The target was a nucleotidyltransferase from Enterobacterales, the AbiEii toxin of a type IV toxin-antitoxin system. The site combined a largely hydrophobic patch of strands with a neighboring helical surface where charged and aliphatic side chains mixed. All structures and binding outcomes described here were computed, and none was measured.

Target sequence: MAVDGFEEAFGHTVSITMQAGEQIPFCSLPGLALLKLFAWRDRGMANGKDAVDLYKIINEYGQIENERAFENSAECDKRDWDVDRMGAFLLGKDIAMISTPDSIVELFKLDADALTDAIVRQTMTDNTDAIEERVLDFWTGLHSE

Starting minibinder, 63 residues: QPIILKDYDFDYEEAASIFERIAKDLGLDVDIDFDELRKKKDDSLFFDALLQFQRAFKKKYGQ

Predicted structure:
């Protein structure tokens, strides 16, 4: 049985070049996030770890992809040039760009409010507005293509 | 071969050893306990290590 997201994850690796020239493939962060989205869809009621792992990527992506996060000034204006908000948007966009048409259909069935609720439940934070905003930025990027 | 895979097919020991080899070869500034990573076999610990690794790599080499 095919597992959703595997084609994308194996097809869109990042290559790391060692000093001696050896190249080692890594699963990209958008590929990992896609796999976590589908894992959350499939098992998230029983285990909140997938939503937490996805949120870690969402929160770190802007710092990791700092230069690319600020390439679109119109989107930056909407997000106050906040690196963490732009990172969330960029991750969503990058996931959509690597996804097959079948995976896009499945991703668009998912509910952003359900994801926000899963993250809020697992992080036990008082700052629910920040999580909601971050998930919305991510979701806007996912639907931007 | 991608390093991060599904739960029961994932070889934590091999993946952690690859992370460690890359970090040492490239001089990445990471605070990762690779022995704990191999021993615990925990997806959340592995994701934390991967994120730290990606940040350190991007900082040093700009990718």

The binder's first helix lay against the target's strands, around Met18, Ile24 and Phe26. Its third helix spanned the strands and the helical surface, reaching the target's Leu29, Lys56, Ile57 and Glu60. Every mutation was made in the binder, and each variant was compared with its parent, the best design up to that point.

Mutating phenylalanine 47 to asparagine gave a large predicted gain. In the third helix, the ring had rested against the target's Leu32, Lys36, Asp53 and Ile57. Asn47 gave up Leu32, kept the others and hydrogen-bonded to the backbone of Asp53. A small amide probably fitted this partly charged spot better than a bulky ring. This variant became the parent.

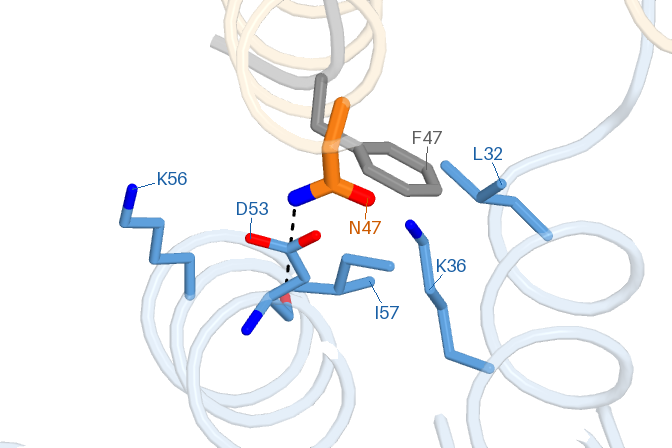
Phenylalanine 47 to asparagine, with the old side chain gray, the new one orange, and target residues Leu32, Lys36, Asp53, Lys56 and Ile57 blue. In every panel, a dashed line is a polar contact in that particular model; a bond that most other predictions lack is treated as absent in the text.

Asparagine 47 to arginine with glutamine 54 to methionine was far inferior by the score. Both original amides had hydrogen-bonded to the target's backbone, at Asp53 and Cys27 respectively. Arginine is much longer than asparagine, and methionine lacks an amide, but the variant could not be placed reliably, so the cause remained uncertain.

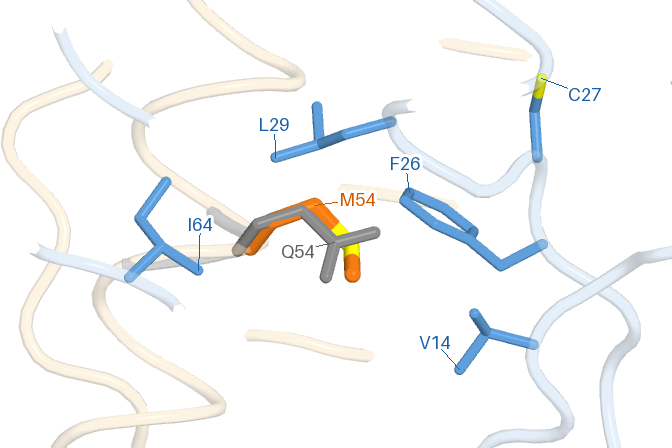
Glutamine 54 to methionine, overlaid on the parent's pose near target residues Phe26, Cys27 and Leu29.

Leucine 26 to glutamine with asparagine 47 to phenylalanine brought a large predicted loss. In the first helix, Gln26 traded the target's Met18 for Ile16 and a hydrogen bond to the Thr17 backbone. Phe47 forfeited the bond to the target's Asp53, and undoing the earlier gain seemed the likelier cause.

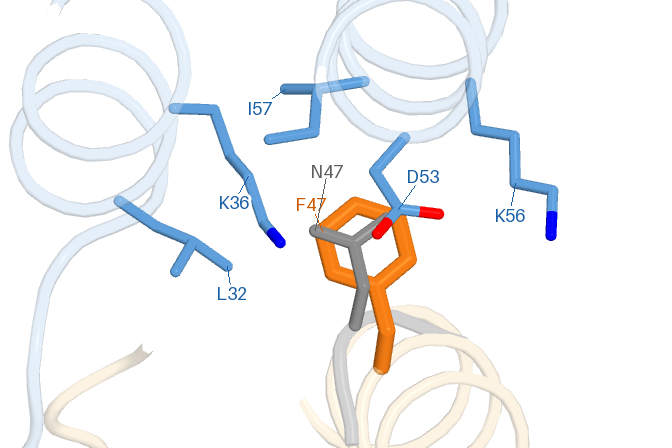
Asparagine 47 to phenylalanine among target residues Leu32, Lys36, Asp53, Lys56 and Ile57.

Pairing asparagine 47 to phenylalanine with arginine 55 to lysine was also far inferior. Lys55 preserved arginine's salt bridge to the target's Glu60 and its contact with Ile64, although the binder's Leu51 lost touch with Glu60. The returning ring could account for the loss, leaving lysine's own effect unknown.

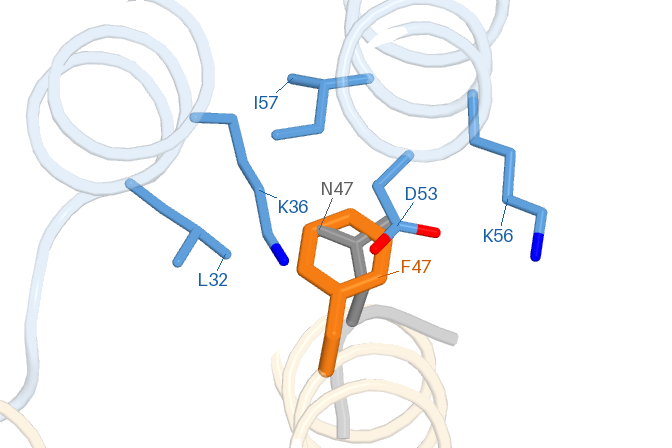
Asparagine 47 to phenylalanine beside the target's Lys36, Asp53 and Ile57.

Aspartate 25 to glutamate left the score about level. The longer acid still touched the target's Met18 and Gln19, but the hydrogen bonding to Gln19 disappeared, and the binder's Leu26 left Met18. These first-helix contacts were apparently dispensable. The parent was retained.

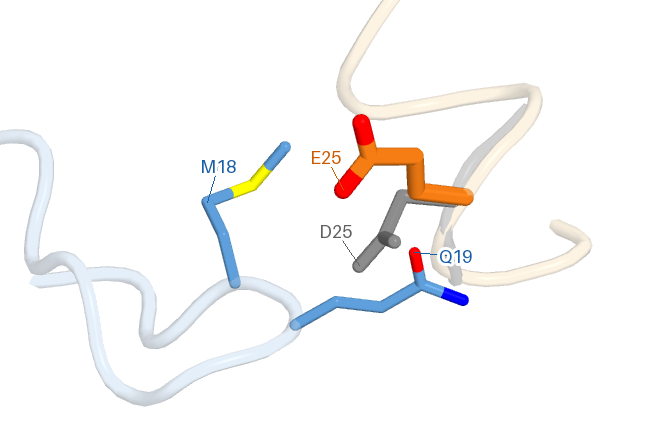
Aspartate 25 to glutamate next to the target's Met18 and Gln19.

Arginine 55 to tyrosine caused a large predicted loss. Arginine had offered a positive charge to the target's Glu60 and a flexible stem to Ile64. A neutral ring cannot form that salt bridge, which may explain the result, although no dependable pose emerged to check the idea.

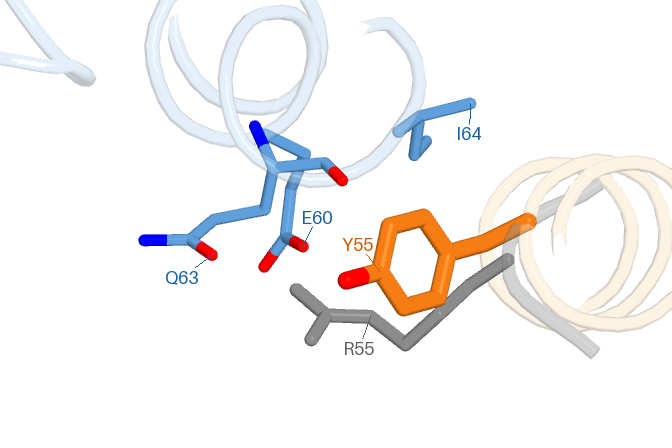
Arginine 55 to tyrosine, overlaid on the parent's pose near target residues Glu60, Gln63 and Ile64.

Phenylalanine 57 to tyrosine was superior by the score. Late in the third helix, the ring stayed against the target's Ile16, while the binder's Ile4 picked up the target's Ala9. Tyrosine adds a hydroxyl that might suit the polar backbone of the nearby strand, but no new hydrogen bond appeared in this variant. Tyr57 was carried forward with Asn47.

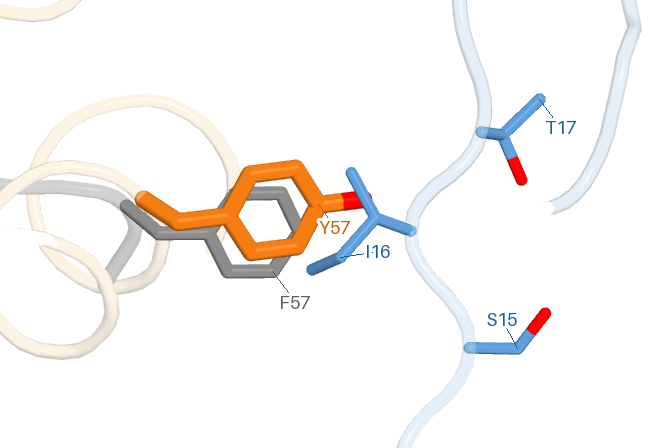
Phenylalanine 57 to tyrosine alongside the target's Ser15, Ile16 and Thr17.

Combining aspartate 25 to glutamate with asparagine 47 to phenylalanine produced a large predicted loss. The bond to the target's Asp53 vanished again, as did salt bridges from the binder's Asp42 and Asp43 to the target's Lys49 and Arg43. Since Glu25 alone had been neutral earlier, Phe47 was the probable cause.

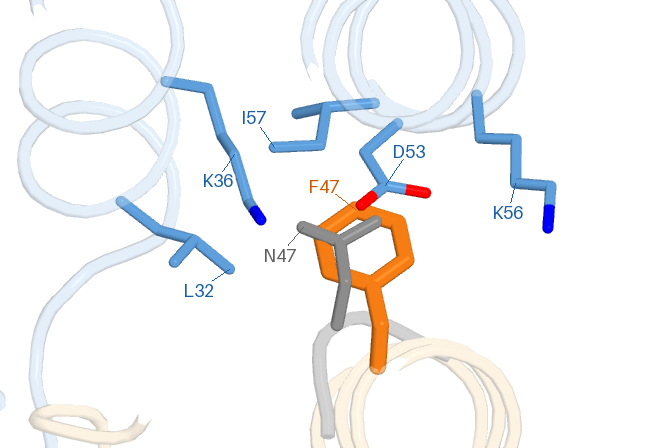
Asparagine 47 to phenylalanine near the target's Leu32, Asp53 and Lys56.

Isoleucine 3 to phenylalanine with phenylalanine 19 to leucine made no clear difference. Both positions still touched the target's Phe26, though residue 3, in the N-terminal loop, lost its backbone pairing with the target's Pro25 and Cys27. Leucine seemed to supply enough hydrophobic surface in the first helix, but neither mutation was kept.

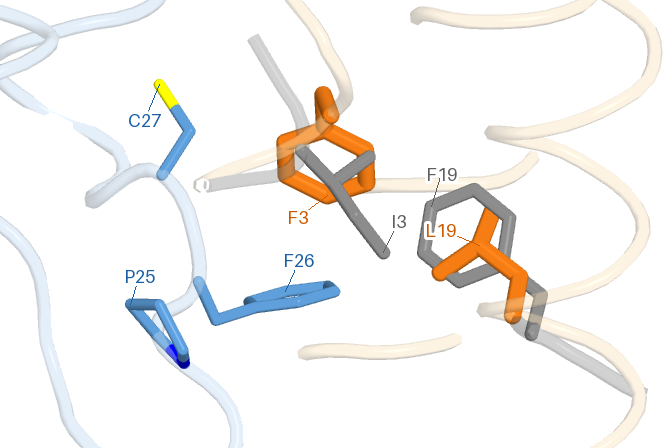
Isoleucine 3 to phenylalanine and phenylalanine 19 to leucine, with the target's Pro25, Phe26 and Cys27.

Leucine 5 to tyrosine with aspartate 7 to glutamine scored much like the parent. Tyr5 kept the target's Leu32 and added hydrogen bonds to Lys36 and Arg43, while Gln7 reached the target's Ala39. The new contacts brought no predicted gain, perhaps because exposed polar groups bond about as well with water.

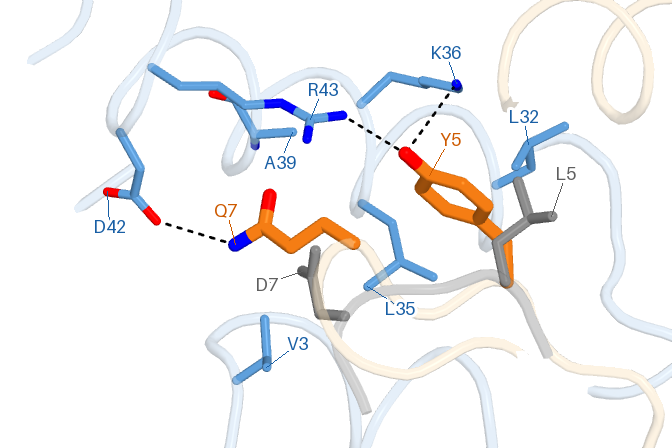
Leucine 5 to tyrosine and aspartate 7 to glutamine, with the target's Leu32, Lys36, Ala39 and Arg43.

Tyrosine 8 to glutamate with aspartate 42 to threonine was likewise neutral. The first mutation removed packing against the target's Phe6, and the second removed the salt bridge to its Lys49. Neither of these loop contacts appeared essential.

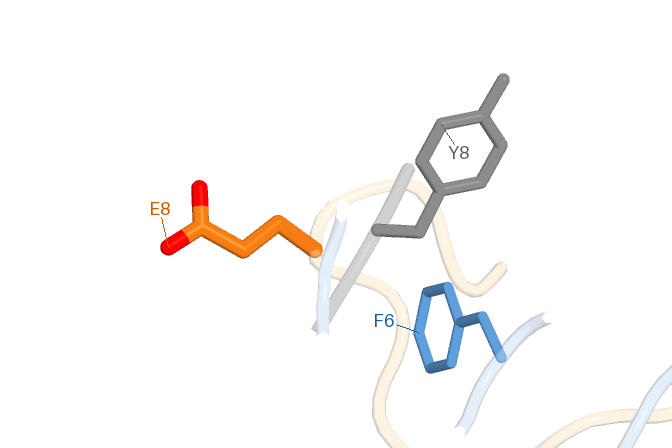
Tyrosine 8 to glutamate beside the target's Phe6.

With isoleucine 3 to leucine, the score was essentially unchanged. Leu3 lost both the backbone pairing and the contact with the target's Phe26, and neighboring Ile4 left the target's Ala9, Phe10 and Cys27. This suggested that the binder's N-terminus contributed little.

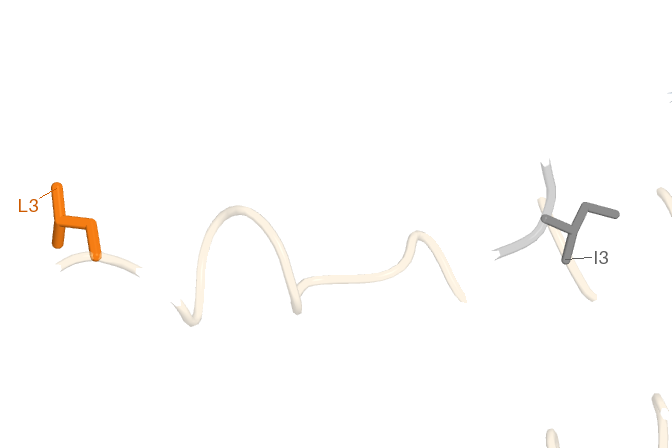
Isoleucine 3 to leucine, with the parent overlaid on the new pose and no target residue close enough to draw.

Asparagine 47 to leucine with glutamine 54 to tyrosine came out about even with the parent. Leu47 touched the target's Asp53, Lys56 and Ile57 without a hydrogen bond. Tyr54 kept the bond to the target's Cys27 backbone and added Val14 and Ile64, while some contacts elsewhere lapsed. Either the mutations offset each other, or modest size mattered more than hydrogen bonding at position 47. Neither was carried forward.

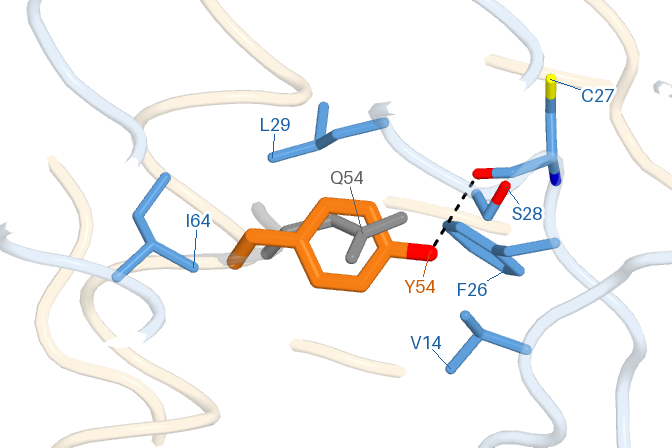
Glutamine 54 to tyrosine among the target's Val14, Cys27, Leu29 and Ile64.

Aspartate 7 to tyrosine with tyrosine 8 to phenylalanine yielded neither a predicted gain nor a loss. Neither new ring settled against the target, and position 8 let go of the target's Phe6. Extra aromatic surface in this loop seemed to offer nothing without a partner.

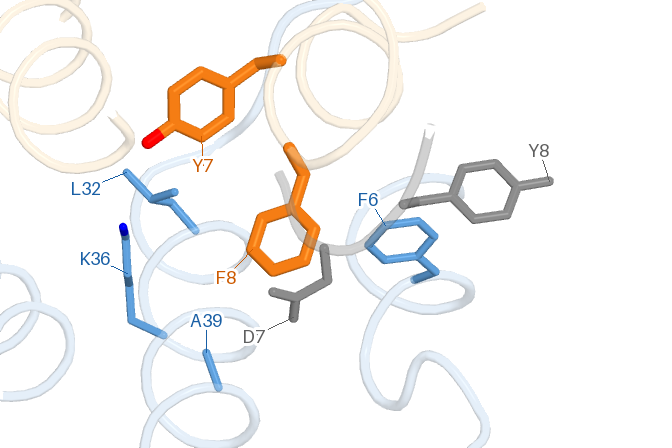
Aspartate 7 to tyrosine and tyrosine 8 to phenylalanine, with the parent overlaid on the new pose near the target's Phe6, Leu32, Lys36 and Ala39.

Isoleucine 3 to phenylalanine with leucine 26 to glutamine also scored about the same. Phe3 made no lasting contact, and Gln26 exchanged packing on the target's Met18 for a bond to the Thr17 backbone. Its tolerance here supported blaming Phe47 for the earlier loss involving Gln26.

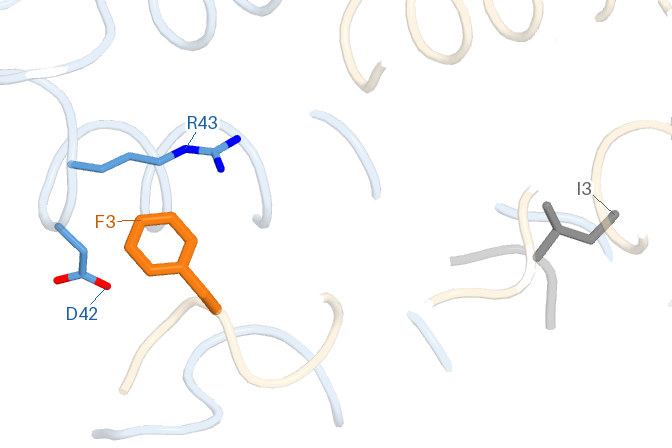
Isoleucine 3 to phenylalanine, with the parent overlaid on the new pose near the target's Asp42 and Arg43.

Aspartate 7 to leucine with leucine 51 to tyrosine was far inferior by the score. Position 7 had no steady contact before or after. Leu51, midway along the third helix, had nestled among the target's Leu29, Lys56, Ile57 and Glu60. Tyr51 hydrogen-bonded to Glu60 but lost Leu29 and Ile57, and the binder's Asn47 came away from the target's Asp53. The ring was probably too large, though it was never tested alone.

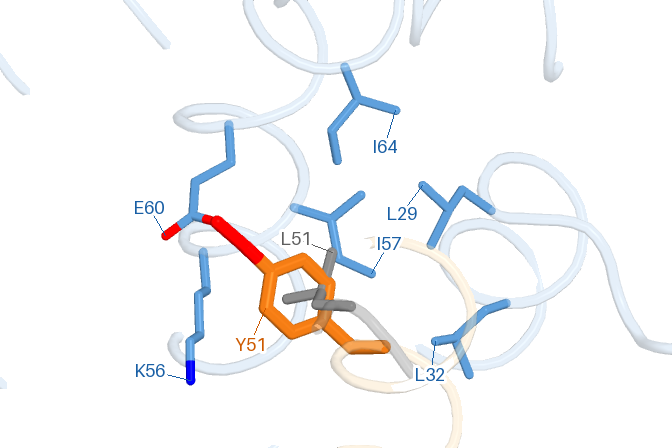
Leucine 51 to tyrosine among the target's Leu29, Lys56, Ile57 and Glu60.

Isoleucine 3 to methionine had no appreciable effect on the score. Like leucine, flexible methionine gave up the target's Pro25, Phe26 and Cys27, again suggesting that this attachment was optional.

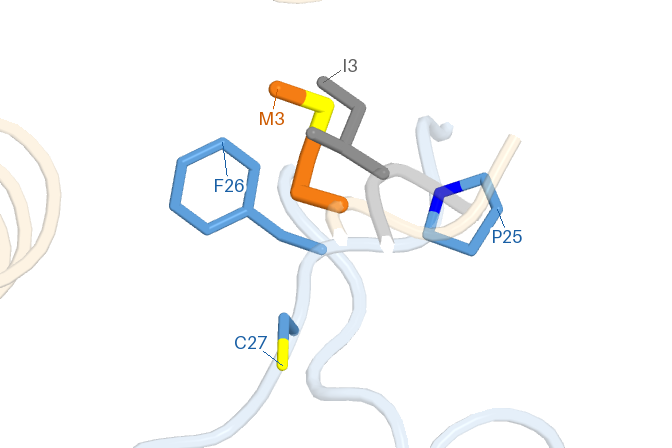
Isoleucine 3 to methionine near the target's Pro25, Phe26 and Cys27.

Isoleucine 3 to phenylalanine with phenylalanine 53 to isoleucine gave a predicted gain. Phe3 only grazed the target's Cys27. In the third helix, Ile53 kept the target's Phe26 but released Ile16, while the binder's Ile22 and Gln54 gained Ile16 and Phe26, respectively. A smaller residue 53 may have eased packing, but those same additions had appeared in a neutral variant, so the contacts did not fully explain the gain. Both mutations entered the parent.

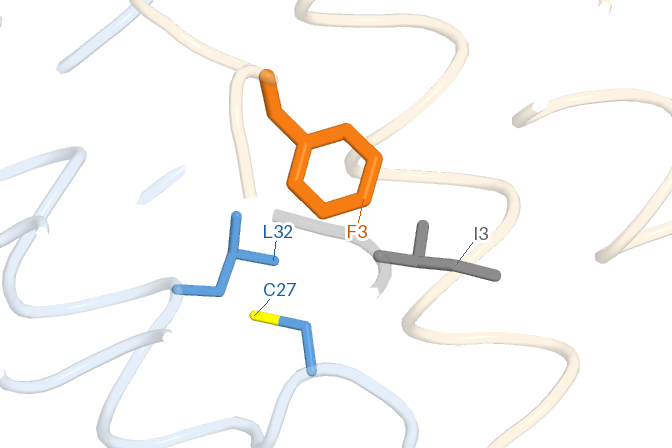
Isoleucine 3 to phenylalanine, with the parent overlaid on the new pose near the target's Cys27 and Leu32.

Glutamine 1 to serine with leucine 51 to isoleucine was superior by the score. Ser1 dropped a contact with the target's Phe10. Ile51 kept the target's Lys56, Ile57 and Glu60 but not Leu29, and the binder's Tyr8 regained the target's Phe6. Isoleucine's compact, branched shape may have suited the helical surface, although the two effects could not be separated. Both mutations were kept.

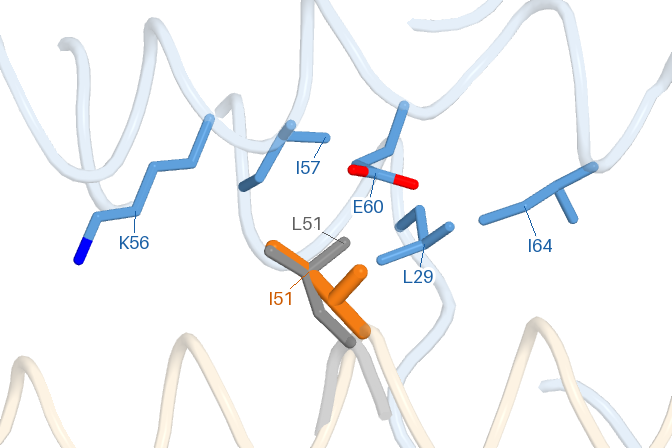
Leucine 51 to isoleucine among the target's Leu29, Lys56, Ile57 and Glu60.

That variant was the best overall, far superior to the start by the score and with a confidently predicted interface. It carried Ser1, Phe3, Asn47, Ile51, Ile53 and Tyr57.

Final sequence: SPFILKDYDFDYEEAASIFERIAKDLGLDVDIDFDELRKKKDDSLFNDALIQIQRAYKKKYGQ

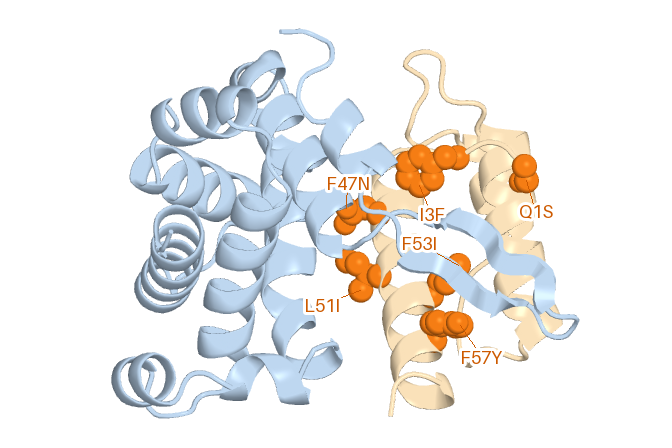
The final complex, with the target pale blue, the binder pale orange and the side chains that differ from the start shown as orange spheres.

Taken together, the predictions favored a binder anchored by its third helix, with modestly sized side chains facing the target's helices. Asparagine suited position 47, bonding to the target's Asp53 backbone, and a branched aliphatic residue suited position 51, against the target's Ile57. Complementary charges flanked them: the binder's Asp48, Arg55 and Lys58 met the target's Lys56, Glu60 and Glu65, respectively, although only Arg55 was varied.

Over the strands, the favored design covered the target's Phe26 with the hydrophobic Phe19, Ile22, Leu50 and Ile53. The binder's Gln54 bonded to the target's Cys27 backbone. Tyrosine was preferred at position 57, where it lay on the target's Ile16 and, in the final model, bonded to the Thr17 backbone. The N-terminal loop and binder positions 25, 26 and 42 tolerated change. The predictions argued most directly against phenylalanine at 47 and tyrosine at 55 and, from paired mutations only, against tyrosine at 51 and the combination of arginine at 47 with methionine at 54.